# A Nanobody Meets a KH Type-2 Domain

Our target is a KH type-2 domain-containing protein from Spirurina, and the sequence here may be just one domain of it. Our binder is a nanobody. Residues are numbered sequentially along each chain shown.

Target sequence: MLTTKKPVSICRDAIRAEFLSRIPPYIAYTLKINITEWSMEGEVLQIVAEVECKKDRIARVVTGGHGLTIVAVAKEVNESLQNLLGQQLFVRILVKVEGKLFDISRHNAQRNITKKSIEI

Starting nanobody, the first parent: QVQLQESGGGLVQAGGSLRLSCAASGSISSFGTWGWYRQAPGKQREFVAISGSTYTRYAGSVKGRFTISRDNAKNTVYLQMNSLEPEDTAVYYCNVLDGGSLYWGQGTQVTVSA

Modelled complex:
């Protein structure tokens, strides 16, 4: 983009704003969100964002039951950025705890009877 | 540093209306995302409405009754609250996220009597 705006900063803000509307705000505003990929693959802009959480409990809130929260965030950010930038793009959001990828499906299988709490 | 100032809170009977305003002390870009949140006594702060650059969204409990709007020239966001219910009683906070910075207001009390 040849304007004075920083598209990466806009993407990071969009991700945080979607979390602010979906999870407890005191969790949302403390998330560490980094854009780790911003590259063209053909005509589609590929974006990867990493959300660093301090604890598994926070990561479960961020991902939501069956990943529904993180999927909704990625979808809404994808749509809003496409409209804003006029560019086909694909946003993928990865959740990490202590630098390691948080795999919601493995954690759910191990905790068969428990849904995530939104409180800390 | 940007400071946010809410106004328009107060006491109103159920079924009534209030309009909240939140003005920023400095310029907020048109890409800024404004929001309204509320906190009732003994509860955690909860989402009410958000105005992004290309969309708006509402909490299910206020959809159809509340309307968020913004005036970028005045660096101000509004919340029109209609058909108020006692359950809407809370301190209402605005925020804005712009350029990686998140600013919160100090809040305005809304009290809805039966």
């Amino acid at each position: 983009m040849l304007t004075t705006k920083k598209p990466v900063s806009i993407c990071r803000d969009a991700i945080r704003a979607e979390f602010l509307s979906r999870i407890p705000p005191y969790i949302a505003y403390t998330l560490k969100i980094n854009i780790t990929e911003w590259s063209m693959e053909g005509e589609v802009l590929q974006i990867v964002a990493e959300v660093e959480c301090k604890k598994d409990r926070i990561a479960r809130v961020v991902t939501g039951g069956h990943g529904l929260t993180i999927v909704a965030v990625a979808k809404e950010v994808n749509e809003s950025l496409q409209n804003l930038l006029g560019q086909q793009l694909f946003v993928r959001i990865l959740v990490k705890v202590e630098g390691k990828l948080f795999d919601i499906s493995r954690h759910n299988a191990q905790r068969n009877i428990t849904k995530k709490s939104i409180e800390i | 540093q940007v400071q946010l100032q809410e106004s328009g809170g107060g006491l109103v009977q159920a079924g009534g209306s209030l309009r909240l305003s939140c003005a920023a002390s400095g310029s907020i870009s048109s890409f800024g995302t404004w929001g309204w949140y509320r906190q009732a006594p003994g509860k955690q702060r909860e989402f009410v409405a958000i105005s992004g650059s290309t969309y708006t969204r509402y909490a299910g409990s206020v959809k159809g009754r509340f309307t968020i709007s913004r005036d970028n020239a005045k660096n101000t966001v509004y919340l029109q609250m209609n058909s108020l219910e006692p359950e809407d009683t809370a301190v209402y906070y605005c925020n804005v996220l712009d350029g990686g910075s998140l600013y919160w207001g100090q809040g305005t009390q809304v009290t809805v009597s039966a």

Every structure and every outcome here is computed, not measured, so real experiments could show different binding.

## The second loop, near Glu18 and Ser21

Round one pairs two substitutions, Arg57 to Asn and Gly99 to Arg. In the parent, the binder's Arg57, in the second loop, makes a salt bridge with the target's Glu18 and a hydrogen bond to Ser21, though it also sits near the like-charged Arg22. Gly99, in the third loop, gives a backbone hydrogen bond to Asp13. What would you guess?

The double variant is expected to be a much weaker binder, so the parent stands. The model finds no docked arrangement it trusts, so there are no new contacts to read. One likely factor is that asparagine is shorter and uncharged, and cannot replace a salt bridge. The pair was tested together, so neither change can be blamed alone.

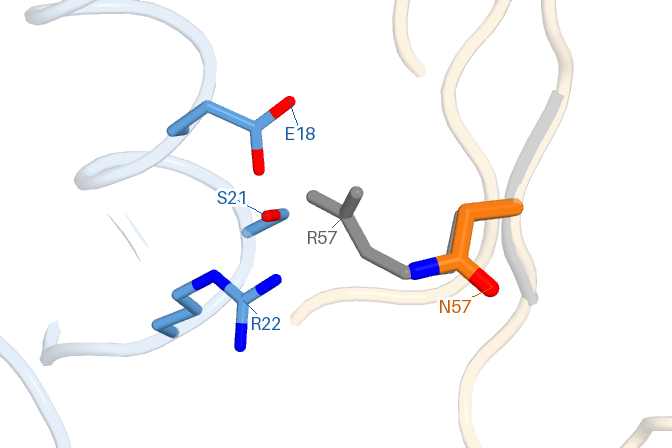
Close-up of Arg57 to Asn laid onto the earlier design's pose, with the old side chain gray, the new one orange, and the target's Glu18, Ser21 and Arg22 blue. In every panel, a dashed line is a polar contact in that particular model; the text goes by what most predictions agree on, which may be fewer bonds.

Round two keeps Arg57 to Asn and adds Thr33 to Ser. Thr33 belongs to the binder's first loop and rests against the target's Ala17, while Arg57 has the partners we just met.

Predicted binding is much weaker, and the parent is unchanged. Again the placement is too uncertain to say what Ser33 or Asn57 touches. The lost charge at 57 may matter here too, but serine is also slightly smaller than threonine, and the two effects cannot be separated.

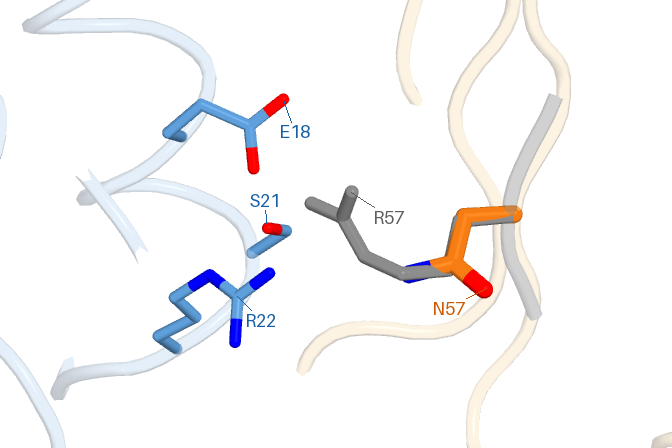
Close-up of Arg57 to Asn laid onto the earlier design's pose, beside the target's Glu18, Ser21 and Arg22.

In round three, Arg57 becomes Tyr and Phe31 becomes Val. Phe31, in the first loop, lies against Ile10 and Leu84 of the target. Tyrosine is large, so size at 57 is no longer the obvious worry.

Even so, this variant is expected to be a much weaker binder than the parent, which we keep. No trustworthy interface emerges. Tyrosine, like asparagine, lacks arginine's positive charge, which probably counts near Glu18, though the smaller valine at 31 may contribute.

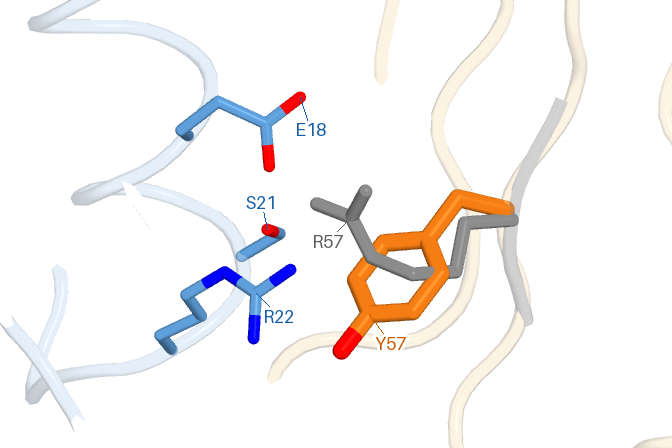
Close-up of Arg57 to Tyr laid onto the earlier design's pose, with the target's Glu18, Ser21 and Arg22 drawn.

Round four returns to Arg57 to Asn, now joined by Thr54 to Gly. Thr54 is a second-loop neighbour that only grazes the target's Ser80 and Asn83.

The prediction is for much weaker binding, and nothing is carried forward. The model offers no reliable contacts for Gly54 or Asn57. Since Thr54 has little to lose, the missing charge at 57 is the more natural suspect, but that remains an inference.

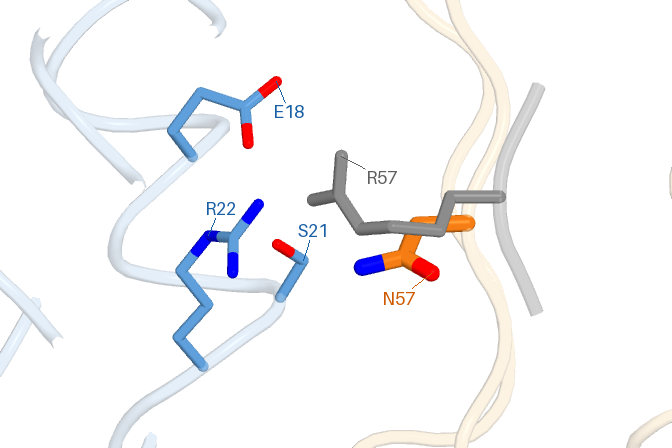
Close-up of Arg57 to Asn, with the target's Glu18, Ser21 and Arg22 drawn.

## The greasy contacts of the first and third loops

Round five moves to Phe31 to Leu and Leu97 to Ser. Phe31 still sits against the target's Ile10 and Leu84. Leu97, in the third loop, nestles against Asp13, Arg16 and Ala17.

This pair is expected to be a much weaker binder, so the parent holds its place. How the new residues would sit is unclear. Leu31 stays greasy, whereas Ser97 is small and polar and probably covers less of the target's surface.

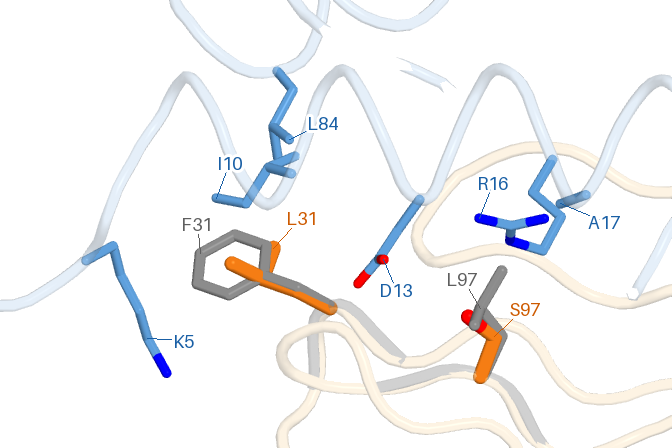
Close-up of Phe31 to Leu and Leu97 to Ser laid onto the earlier design's pose, near the target's Lys5, Ile10, Asp13, Arg16, Ala17 and Leu84.

Round six brings Ser29 to Phe and Leu102 to Glu. Ser29, in the first loop, has no steady contact with the target. Leu102, in the third loop, rests against Leu20 and Tyr29.

Predicted binding is much weaker than the parent's, and the parent remains. No dependable docking comes back. A negative charge is probably a poor match for the greasy surface of Leu20 and Tyr29, although Phe29 cannot be cleared of blame.

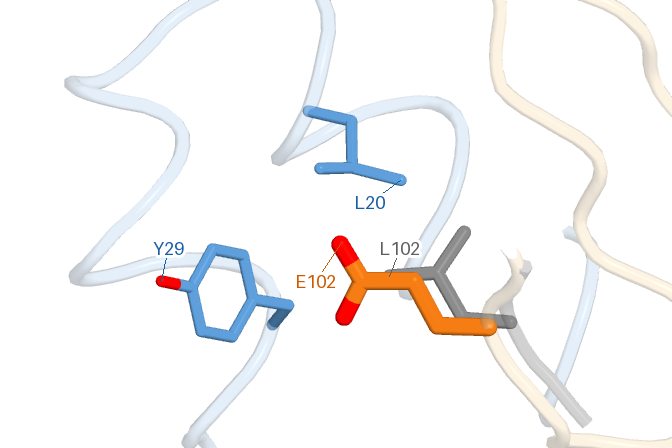
Close-up of Leu102 to Glu laid onto the earlier design's pose, facing the target's Leu20 and Tyr29.

For round seven, the substitutions are Phe31 to Ile and Ile50 to Tyr. We know Phe31's partners, Ile10 and Leu84. Ile50, in the second loop, lies against the target's Ala17.

The result is expected to be a much weaker binder; the parent stays. We get no contacts worth interpreting. Tyrosine is considerably larger than isoleucine, so it may crowd the surface near Ala17, but the change at 31 came along with it.

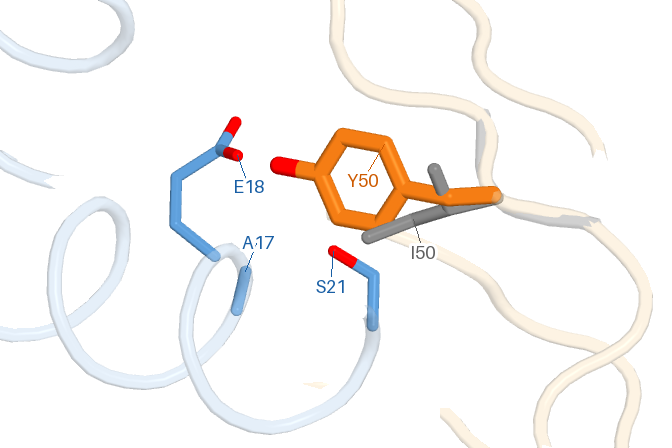
Close-up of Ile50 to Tyr laid onto the earlier design's pose, with the target's Ala17, Glu18 and Ser21 drawn.

Round eight combines Phe31 to Tyr with Leu97 to Arg. The old phenylalanine covers Ile10 and Leu84, and the old leucine covers Asp13, Arg16 and Ala17.

Once more, predicted binding is much weaker, and the parent goes on as before. The model does not commit to an interface. Arg97 would bring a positive charge near the target's own Arg16, a plausible source of repulsion, with Tyr31 a second unknown.

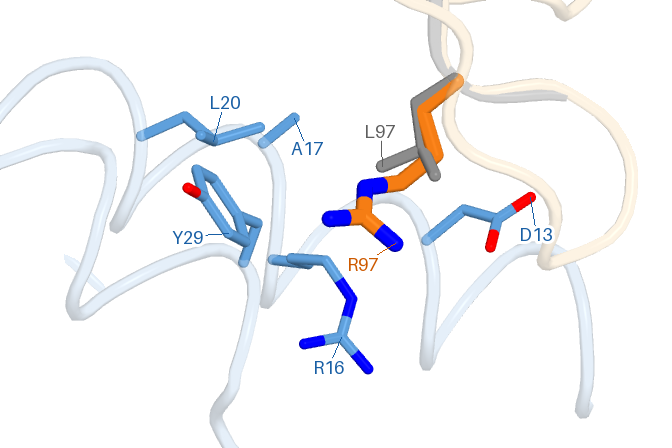
Close-up of Leu97 to Arg laid onto the earlier design's pose, near the target's Asp13, Arg16, Ala17, Leu20 and Tyr29.

## The glycines beside Asp13

In round nine, Arg57 to Asn meets Gly100 to Ser. Gly100, in the third loop, makes a backbone hydrogen bond to the target's Asp13, as Gly99 does. Arg57 keeps its salt bridge with Glu18 and its hydrogen bond to Ser21 in the parent.

This variant is expected to be a much weaker binder, and neither substitution is kept. Its docking is unresolved. Serine is small, but it still puts a side chain where glycine has none, which may disturb the contact with Asp13; the loss of Arg57 is an equally open explanation.

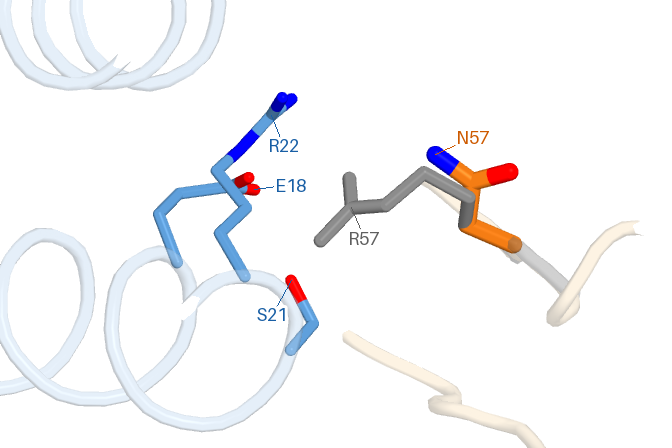
Close-up of Arg57 to Asn laid onto the earlier design's pose, with the target's Glu18, Ser21 and Arg22 drawn.

Round ten stays in the third loop with Leu97 to Asn and Gly99 to Thr. Leu97 supplies greasy contact with Asp13, Arg16 and Ala17, and Gly99 supplies its backbone hydrogen bond to Asp13.

Predicted binding is much weaker, so we keep the same parent. No new contact can be assigned with any trust. Asn97 is polar where leucine is greasy, and that probably costs something, but Thr99 also adds bulk, and the pair hides their separate shares.

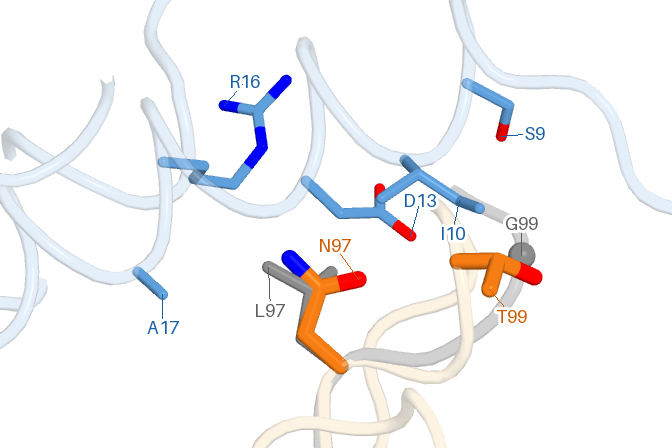
Close-up of Leu97 to Asn and Gly99 to Thr laid onto the earlier design's pose, with the target's Ser9, Ile10, Asp13, Arg16 and Ala17 drawn.

## From Ala17 across to Tyr29

Round eleven offers two larger, aromatic residues: Thr33 to Trp and Leu102 to Phe. Thr33 touches only Ala17 in the parent, while Leu102 rests against Leu20 and Tyr29.

This design is expected to be a stronger binder, and it becomes the new parent, carrying Trp33 and Phe102. Trp33 now reaches Asp13 and Ala14 as well as Ala17. Phe102 keeps Leu20 and Tyr29, while Tyr55 of the binder loses its packing against Glu18. The broad surface of tryptophan plausibly helps, though the two substitutions arrive together.

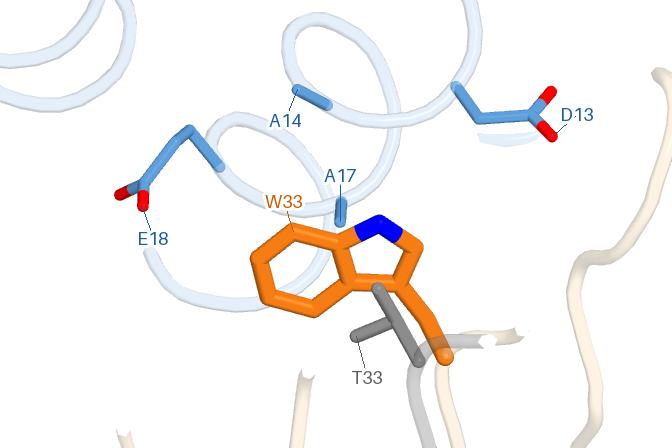
Close-up of Thr33 to Trp, with the target's Asp13, Ala14, Ala17 and Glu18 drawn.

Round twelve works from that parent with Leu97 to Phe and Phe102 to Tyr. Leu97 sits against Asp13, Arg16 and Ala17, and Phe102 against Leu20 and Tyr29.

The variant is expected to be a much weaker binder, so Leu97 and Phe102 stay. The model loses its grip on the interface. Phe97 is greasy like leucine but bulkier, so it may not fit the same space; Tyr102 adds a polar group and could also matter.

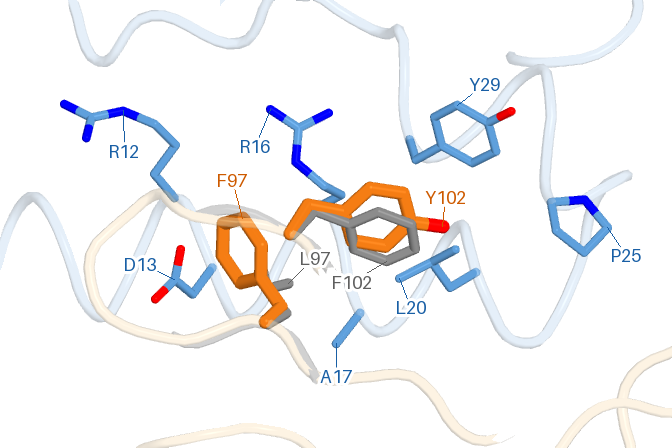
Close-up of Leu97 to Phe and Phe102 to Tyr laid onto the earlier design's pose, near the target's Arg12, Asp13, Arg16, Ala17, Leu20, Pro25 and Tyr29.

## Around Lys5, Leu84 and Asp13

Round thirteen tries Phe31 to Val and Asp98 to Tyr. In the current parent, Phe31 lies against Leu2 and Lys5 as well as Ile10 and Leu84. Asp98, in the third loop, makes a salt bridge with Lys5, despite having the like-charged Asp13 nearby.

Predicted binding is much weaker, and the parent is retained. No firm arrangement replaces the old one. Tyr98 carries no negative charge to pair with Lys5, a likely part of the loss, with Val31 changed alongside.

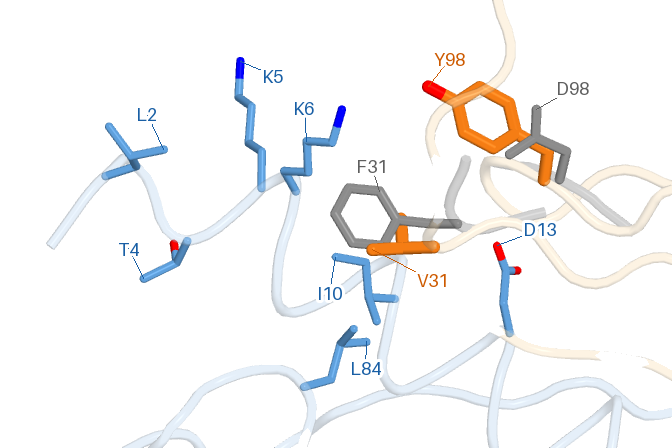
Close-up of Phe31 to Val and Asp98 to Tyr, near the target's Leu2, Thr4, Lys5, Lys6, Ile10, Asp13 and Leu84.

Round fourteen swaps Trp33 to Ser and Phe102 to Leu. Trp33 covers Asp13, Ala14 and Ala17; Phe102 covers Leu20 and Tyr29. Leucine is what the starting design had at 102.

The pair is expected to be a much weaker binder, and the parent keeps both aromatics. The contacts cannot be read reliably. Serine is far smaller than tryptophan, so lost surface at 33 is a reasonable inference.

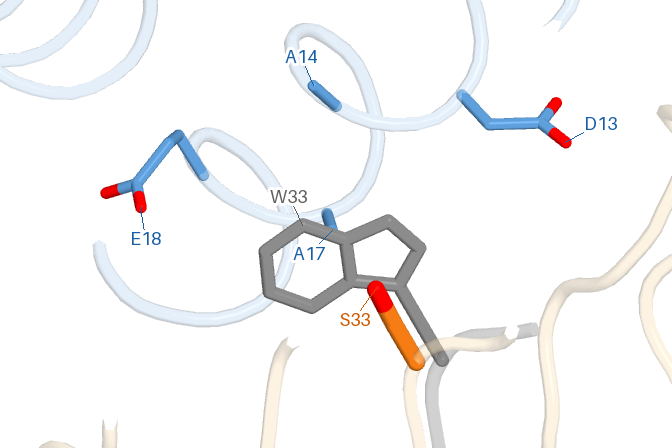
Close-up of Trp33 to Ser, with the target's Asp13, Ala14, Ala17 and Glu18 drawn.

Round fifteen joins Ser29 to Leu with Asp98 to Asn. Ser29 has only slight contact with Lys5, the same target residue that Asp98 holds through its salt bridge.

Predicted binding is much weaker, so the parent stands, but this time the contacts are readable. Leu29 settles against Lys5, while Asn98 has only faint contact with Lys5 and Asp13. Elsewhere, Phe31 loses Leu84 and Trp104, a framework residue, loses Pro25. Neutral asparagine cannot keep the salt bridge, which probably hurts.

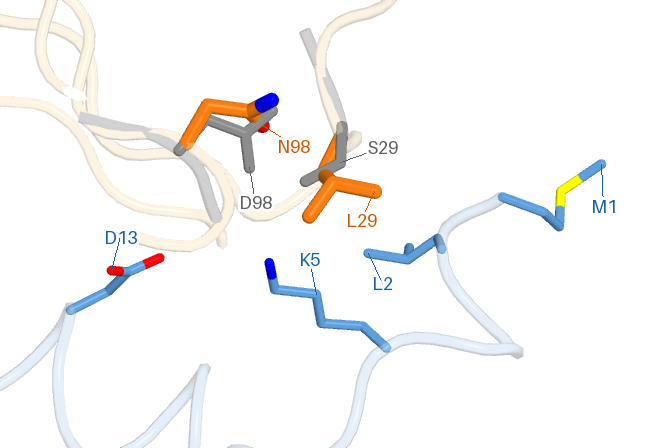
Close-up of Ser29 to Leu and Asp98 to Asn, with the target's Met1, Leu2, Lys5 and Asp13 drawn.

Round sixteen makes two aromatics smaller: Phe31 to Leu and Phe102 to Leu. Phe31 touches Leu2, Lys5, Ile10 and Leu84, and Phe102 touches Leu20 and Tyr29.

This design is expected to be a stronger binder and becomes the parent, with Leu31, Trp33 and Leu102. Leu31 keeps Ile10 and Leu84 but releases Leu2 and Lys5; Leu102 keeps both its partners. Ile50 gains Ser21, and Tyr55 gains Glu18 and Glu76 while leaving Ser80. Arg57 loses its salt bridge with Glu18. These mixed changes do not clearly explain the gain, though leucine evidently preserves the main greasy contacts.

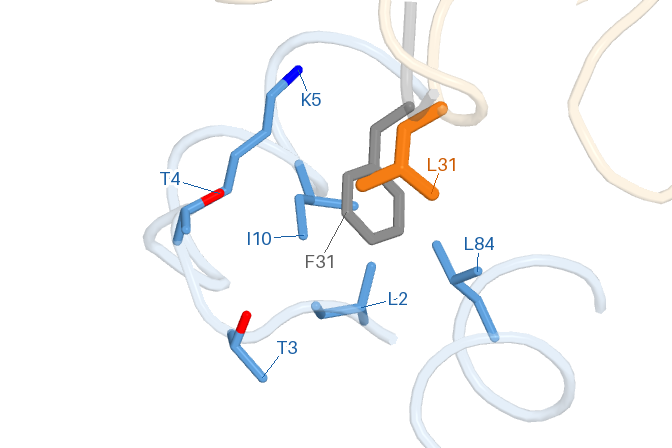
Close-up of Phe31 to Leu, near the target's Leu2, Thr3, Thr4, Lys5, Ile10 and Leu84.

Round seventeen puts Trp33 to Ser together with Gly100 to Ser. Trp33 spans Asp13, Ala14 and Ala17, and Gly100 offers its backbone hydrogen bond to Asp13.

The variant is expected to be a much weaker binder, and the parent is unchanged. No credible interface is left to describe. As before, serine gives up most of tryptophan's surface, a probable cost, but the added side chain at 100 may share the blame.

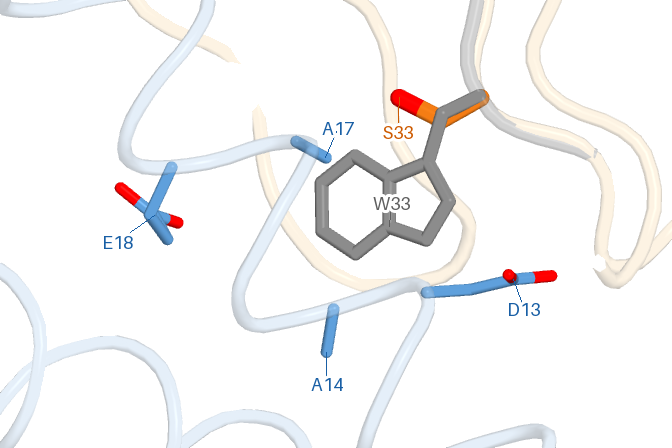
Close-up of Trp33 to Ser laid onto the earlier design's pose, with the target's Asp13, Ala14, Ala17 and Glu18 drawn.

## The complex as a whole

The best design overall is the one from round sixteen. It differs from the start at just two positions, Phe31 to Leu and Thr33 to Trp, and is expected to be a much stronger binder than the start.

Final nanobody: QVQLQESGGGLVQAGGSLRLSCAASGSISSLGWWGWYRQAPGKQREFVAISGSTYTRYAGSVKGRFTISRDNAKNTVYLQMNSLEPEDTAVYYCNVLDGGSLYWGQGTQVTVSA

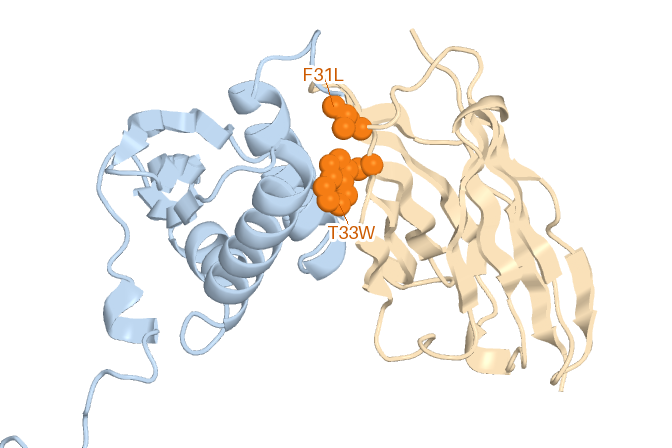
The whole final complex, with the target pale blue, the binder pale orange, and the side chains that differ from the start shown as orange spheres.

## What this target wants from a binder

The predictions favor a greasy core with a few well-placed polar contacts. At binder position 33, they favor a broad aromatic: Trp33 covers Asp13, Ala14 and Ala17, and both rounds that replace it with serine fare much worse. One of those also returns 102 to leucine, a change that round sixteen tolerates, so suspicion falls mainly on 33.

Position 102 wants a greasy side chain against Leu20 and Tyr29. Leucine and phenylalanine both appear in favored designs, while the glutamate and tyrosine variants do badly, each with a partner change. Position 31 accepts leucine against Ile10 and Leu84; valine, isoleucine and tyrosine appear only in losing pairs, so their own effects stay uncertain. Leu97 is best left alone, since serine, arginine, asparagine and phenylalanine all accompany large predicted losses.

Near Lys5, a negative charge at 98 looks useful, and both neutral replacements coincide with much weaker predicted binding. Glycine at 99 and 100 is the safer choice beside Asp13, where the backbone does the bonding. Arg57 also merits keeping, but not simply for its salt bridge with Glu18: the final design lacks that bridge, and its Arg57 hydrogen-bonds to Ser21 instead.

What to avoid, then, is charge against Leu20 and Tyr29, a small residue at 33, and side chains on the two glycines. Most of these substitutions were tested in pairs, so treat them as strong hints to be tested singly, not settled rules.